# Tuning a nanobody against Drosophila GEO12082p1

The target is GEO12082p1, a Drosophila protein, or possibly one domain of it. Its binding site is helical and mixes hydrophobic side chains with polar and charged ones. The binder is a nanobody, and residues are numbered sequentially along each chain, with no antibody numbering scheme. All structures and binding outcomes here come from computation, not measurement.

Target sequence: MFRRTNADPVIRQFILRTAVLNYLGKSLREQYNEYCLLRTQHENIRLKTASDQELEDLPTLSELFEMQQLKTAATHRLLMREYQELLAYMMDKSDLWDSQEYFKAKSALGAAIHNLRVCAPTKPMD

Starting nanobody: QVQLQESGGGLVQAGGSLRLSCAASGTSVSILAVGWYRQAPGKERELVAGILLFGYTKYADSVKSRFTISRDNAKNTVYLQMNSLKPEDTAVYYCAAFNVEELSDFYWGQGTQVTVSS

Co-folded model of the target and the binder:
């Protein structure tokens, strides 16, 4: 039995949680891009291809890289939690699976999975 | 096209066990979110157990500790192990799945009857 409208608390939860996923996804992508930039600079030092400027900045660069790694990993974990909670909520509300309200939530879940896989700052070392 | 086929239902005495299978075809079960649902006569369909990517599982309070959902990627199948069955577990059990990496609709199996006699 369908009793849901746009004013319905369940539909509002879909809207709210979708917005949270989209925000966290954007944050993760931005943080991951910064992490990758710092990783490249840090790798230049490790492979002894760093410029004189990078060598002079080494202690600060190492601290920034570590801080950015932790920040990005924390956002990744939060997005993972929010993805799991929204998907579990949607699975619990299966009577709405054919509704348009599911479309935006499903799109946000798909984007979240993509971001979780692509923007993983703690990938295993070789 | 994704297809789901349930099996393993039947008649069992209270306290007994059954294992339901949801065999997937047309895609790998490793990229699906899969749920087992049940619907008893006169009641709304309810989620019994779900298994998501990254190993996360969820159970309804009424079946927690008695039921276990699992995925076997080699057999492309999701299982629901049902232990300590009670007459109130009597229902038609359905599996449903969707690929969380694609904007696809949910796919439903056709259902399998589970009847628990006292």

Each variant is built on, and compared with, the working design, meaning the best so far.

## The CDR2 and CDR3 edges

Tyr56His + Ser104Tyr leaves predicted affinity about the same. In CDR2, His56 adds a hydrogen bond to target Gln84. In CDR3, Tyr104 loses serine's backbone hydrogen bond to target Lys106, while binder Glu102 gains one. The polar contacts are reshuffled, and the starting design stays.

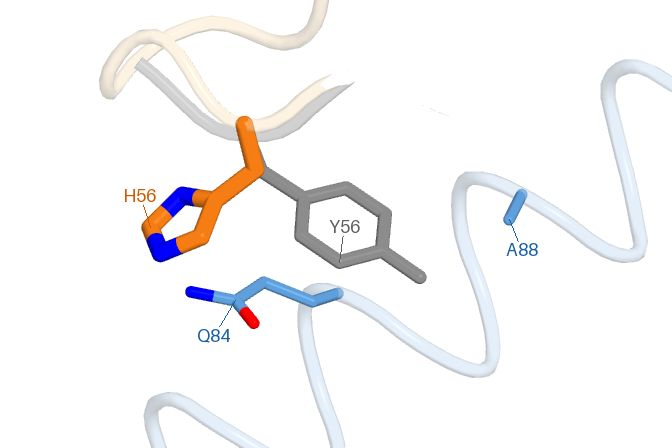
Tyr56His beside target Gln84 and Ala88, with the old side chain gray, the new one orange and target residues blue. Each close-up shows one of several predicted models, with close polar atoms joined by dashes; the discussion ignores those that don't recur across predictions.

Ser104Thr is predicted to be harmless but no help, and is not kept. The backbone hydrogen bond to target Lys106 survives the extra methyl group.

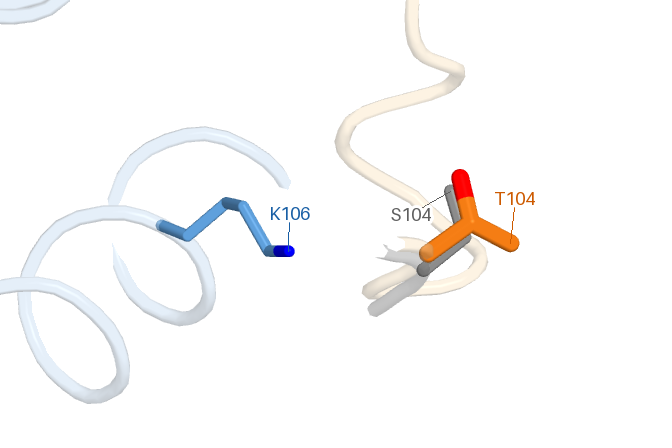
Ser104Thr beside target Lys106.

## Around target Leu87 and Met91

Ala33Trp + Gly35Phe + Val100Ser is expected to hurt badly. Originally, CDR1's Ala33 touches target Leu87, Gly35 grazes target Met91, and CDR3's Val100 meets target Leu87 and Ile113. The variant cannot be placed reliably on the target. Crowding by the new rings or loss of valine's hydrophobic surface could be responsible.

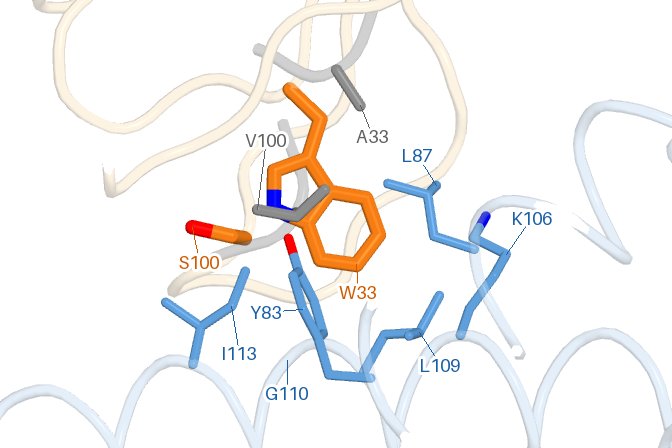
Ala33Trp and Val100Ser near target Tyr83, Leu87 and Ile113.

With Tyr56Arg + Val100Ile, the modelled interaction is essentially unchanged. Arg56 adds a salt bridge to target Glu85, binder Lys58 gains one to target Asp92, and Ile100 trades target Leu87 for Tyr83. The extra charge pairs bring no net gain, and the variant is set aside.

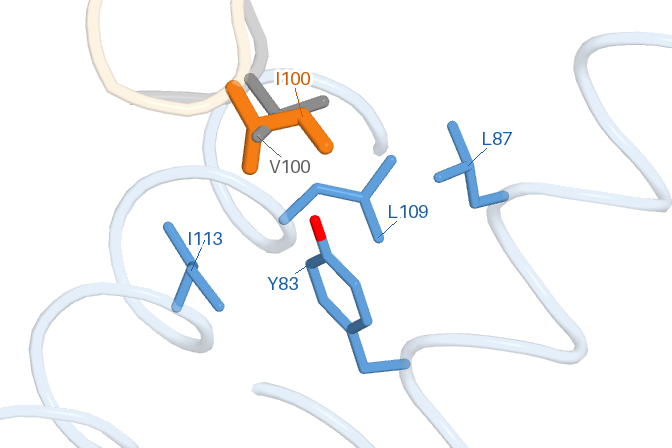
Val100Ile among target Tyr83, Leu87, Leu109 and Ile113.

Predicted affinity falls steeply with Gly35Ile + Phe54Tyr + Tyr56Arg, again without a trustworthy bound structure. CDR2's Phe54 normally lies among target Met80, Tyr83, Ile113, Leu116 and Arg117, where a hydroxyl might fit poorly. Arg56 was tolerated before, and both variants with uncertain structures enlarge Gly35. That suggests little room there, though no variant isolates the position.

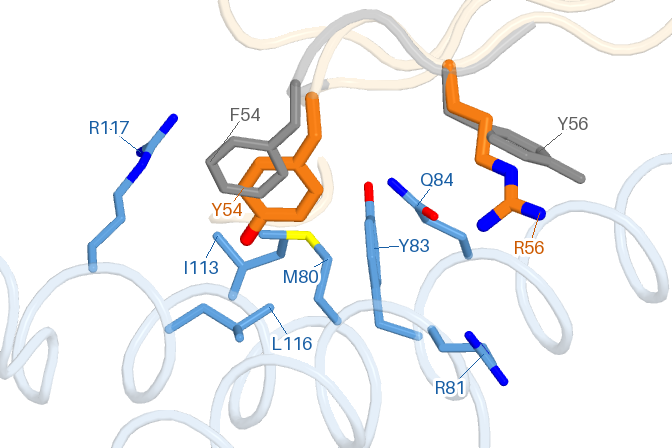
Phe54Tyr and Tyr56Arg, laid onto the earlier design's pose, near target Met80, Tyr83, Gln84 and Ile113.

## The patches at target Tyr83 and Trp97

Leu53Thr + Phe106Ser is expected to help, and becomes the working design. CDR2's Leu53 touched only target Ile113. Thr53 keeps that contact, hydrogen-bonds to target Tyr83 and makes a backbone hydrogen bond with target Gln84. In CDR3, Ser106 still touches target Trp97, though binder Asp105 loses its salt bridge to target Lys106. The new hydrogen bonds are a plausible cause, but the two substitutions cannot be separated.

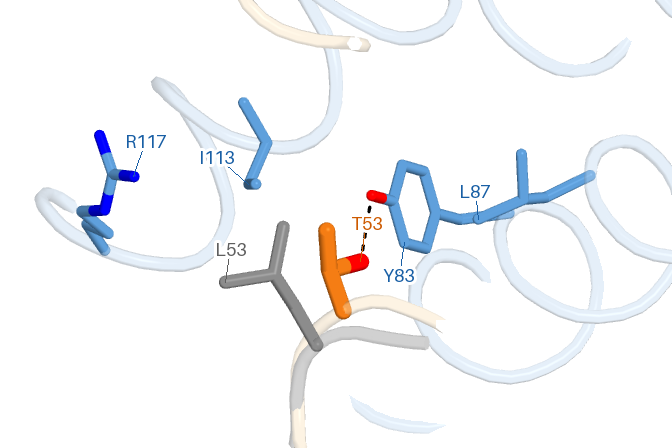
Leu53Thr beside target Tyr83, Leu87, Ile113 and Arg117.

The modelled interaction gets weaker with Thr53Asp, so threonine stays. Aspartate retains the hydrogen bond to target Tyr83 and gains a salt bridge to Arg117, but loses the target's Ile113 and the backbone bond with Gln84. A charge may be costly so close to a hydrophobic patch, even with a partner.

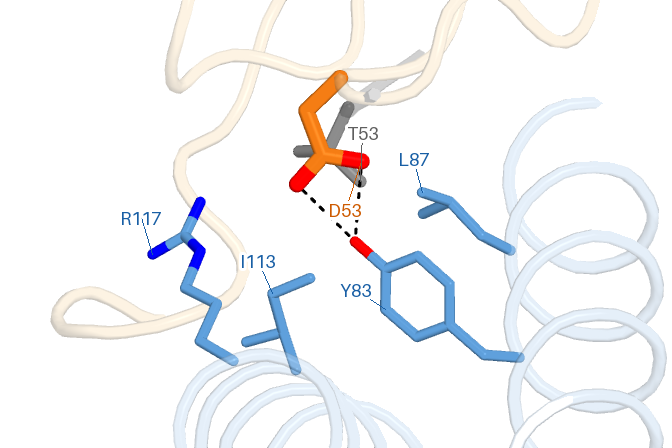
Thr53Asp near target Tyr83, Ile113 and Arg117.

Tyr56Phe makes no appreciable difference to predicted affinity and is not adopted. Either ring rests against target Gln84, so the hydroxyl appears dispensable.

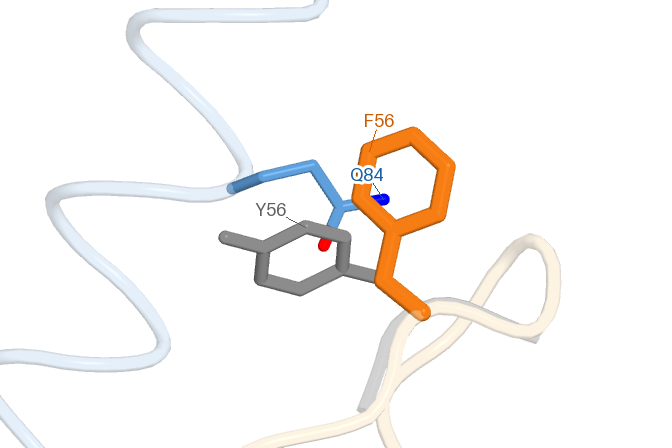
Tyr56Phe against target Gln84.

Predicted affinity rises with Ser106Leu, which joins the working design. Leucine touches target Ser94 as well as Trp97, and binder Leu103 gains a backbone hydrogen bond to target Lys106. Although binder Tyr37, Ala96 and Trp108 lose contact with target Trp97, leucine probably covers that ring better than small, polar serine.

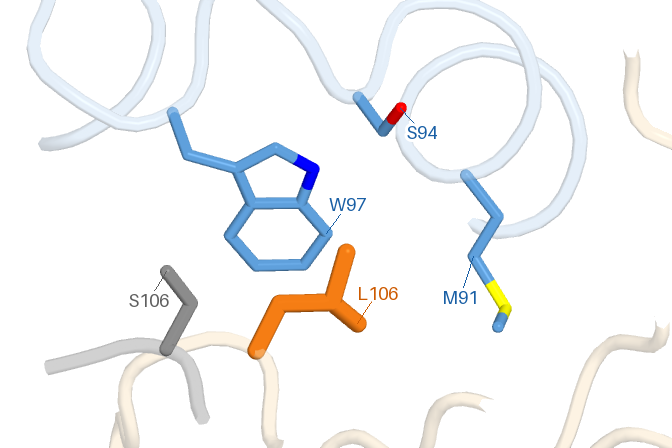
Ser106Leu beside target Met91, Ser94 and Trp97.

Phe98Trp is predicted to be neutral, and phenylalanine remains. This CDR3 residue already meets target Leu87, Trp97 and Lys106, and tryptophan also reaches Met90, Met91 and Leu109. The contacts do not explain why the wider reach brings no benefit.

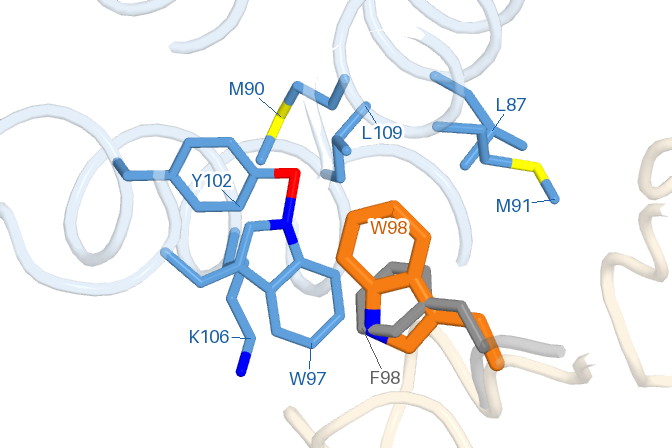
Phe98Trp among target Leu87, Met90, Met91, Trp97, Lys106 and Leu109.

## CDR2 and its neighbours

Leu52Tyr + Thr53Val + Tyr56His is predicted to be very harmful and is discarded. Tyr52 trades target Gln84 for Met91, while framework Leu47 loses target Met91 and Asp92. Val53 has threonine's shape but no hydroxyl, and it loses the hydrogen bond to target Tyr83, making only faint contact there. His56 still touches target Gln84 and was tolerated earlier, so bulk at 52 and lost polarity at 53 are the likelier causes.

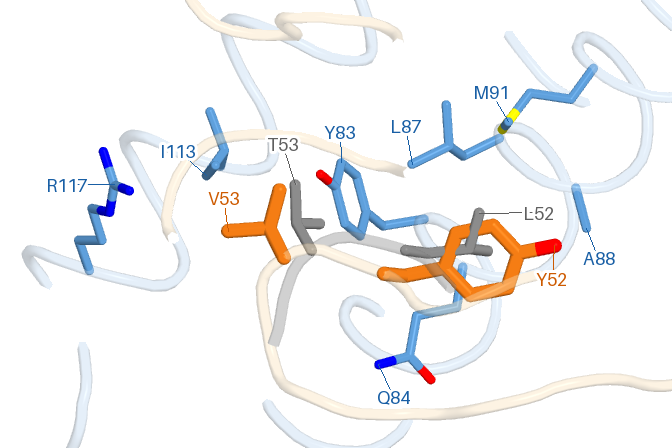
Leu52Tyr and Thr53Val near target Tyr83, Gln84, Leu87 and Met91.

The modelled interaction gets stronger with Thr53Gln + Lys58Phe + Asp105Glu, and all three are carried forward. Gln53 keeps the hydrogen bond to target Tyr83 and the contact with Ile113. Phe58 adds target Met91 to lysine's contact with Ala88, bringing a ring to a hydrophobic surface, while binder Ala33 and Leu47 lose that methionine. Glu105 only brushes target Lys106, with which aspartate formed a salt bridge in the preceding working design. This variant alone cannot apportion the credit.

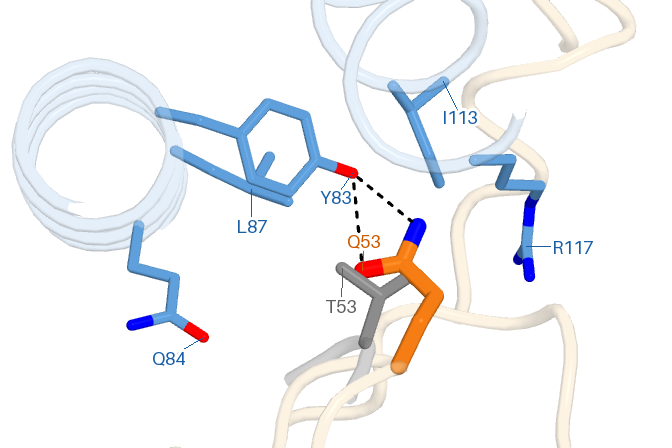
Thr53Gln beside target Tyr83, Gln84, Ile113 and Arg117.

Val34Ile + Phe54Leu is expected to hurt and is not retained. CDR1 position 34 hardly reaches target Met91 with either side chain. Leu54 keeps target Met80 and Ile113 but gives up Tyr83 and Arg117, and binder Gln53 also loses target Ile113. Removing the ring seems the likelier cause.

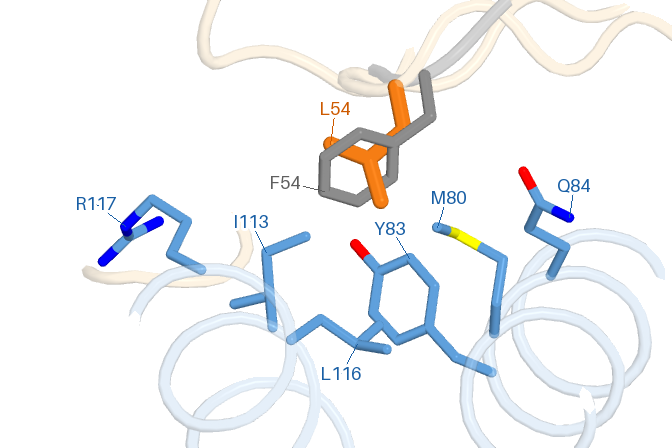
Phe54Leu near target Met80, Tyr83, Ile113 and Arg117.

Predicted affinity falls with Gln53Thr, which undoes one of the three latest adopted substitutions. Glutamine therefore contributes in this background, and it stays. Both residues hydrogen-bond to target Tyr83 and touch Ile113, so the contacts leave the preference unexplained.

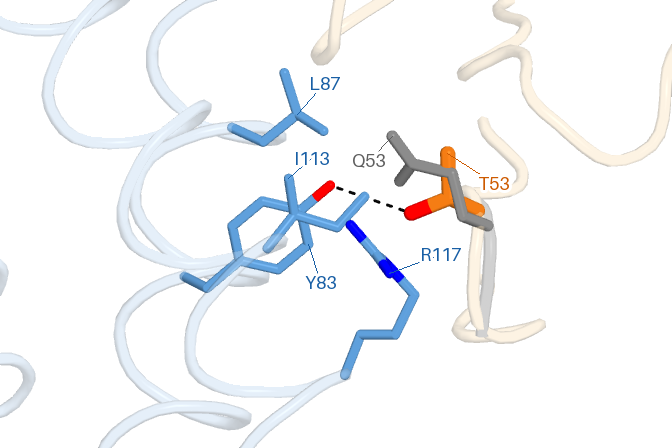
Gln53Thr beside target Tyr83 and Ile113.

Asn99Asp is expected neither to help nor to hurt, and is left out. Neither side chain at this CDR3 position makes lasting contact with the target.

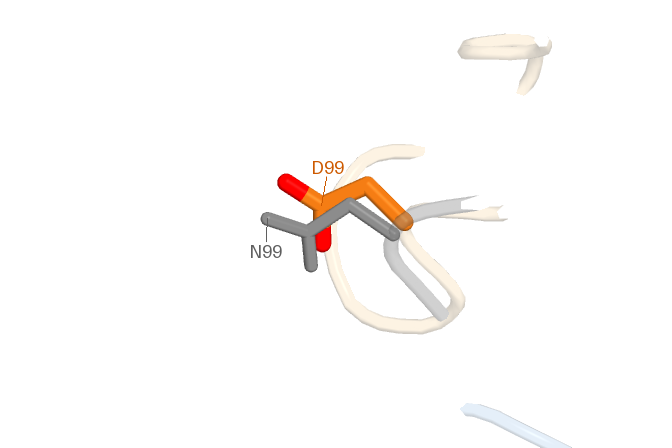
Asn99Asp, with no target residue close enough to be drawn.

Phe54Ile is predicted to be harmful, so phenylalanine stays. Isoleucine touches target Tyr83 and Gln84 but loses Met80, Ile113 and Arg117. As with leucine, a branched aliphatic chain seems unable to span the patch that the flat ring covers.

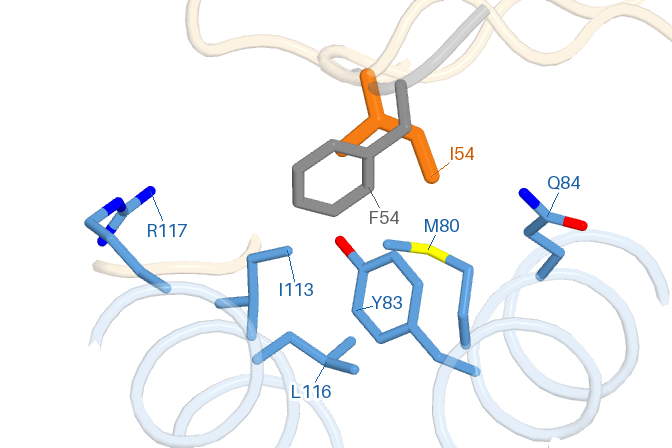
Phe54Ile near target Met80, Tyr83, Gln84, Ile113 and Arg117.

## What the target asks of a binder

The best design differs from the start by Leu53Gln + Lys58Phe + Asp105Glu + Phe106Leu. Its predicted affinity is far higher, and its interface is modelled with confidence.

Final nanobody: QVQLQESGGGLVQAGGSLRLSCAASGTSVSILAVGWYRQAPGKERELVAGILQFGYTFYADSVKSRFTISRDNAKNTVYLQMNSLKPEDTAVYYCAAFNVEELSELYWGQGTQVTVSS

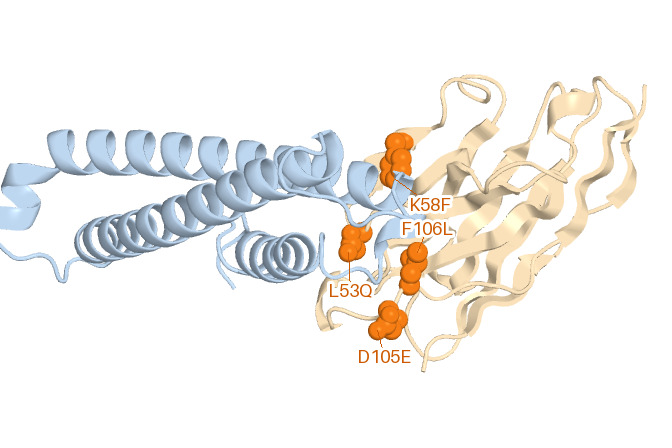
The whole final complex, with the target pale blue, the binder pale orange and side chains that differ from the start as orange spheres.

The predictions favor a hydrophobic interface with well-placed polar contacts. In CDR2, they favor phenylalanine at 54, spanning target Met80, Tyr83, Ile113 and Arg117, and an uncharged hydrogen-bonding residue at 53 for target Tyr83, with glutamine ahead of threonine. Phe58 covers target Ala88 and Met91, though its own contribution is untested. In CDR3, leucine at 106 suits target Trp97 better than serine does.

Several original contacts persist: binder Leu52, Phe98 and Val100 surround target Leu87, binder Tyr37 hydrogen-bonds to the backbone of target Met91, and binder Glu101 pairs with target Arg117. Binder positions 56, 98, 99 and 104 tolerate some change without predicted gain.

The predictions argue against aspartate at binder position 53 and isoleucine or probably leucine at 54. On evidence from combined substitutions only, they also discourage bulk at 33, 35 and 52. Extra salt bridges or wider contact are not, by themselves, enough to raise predicted affinity.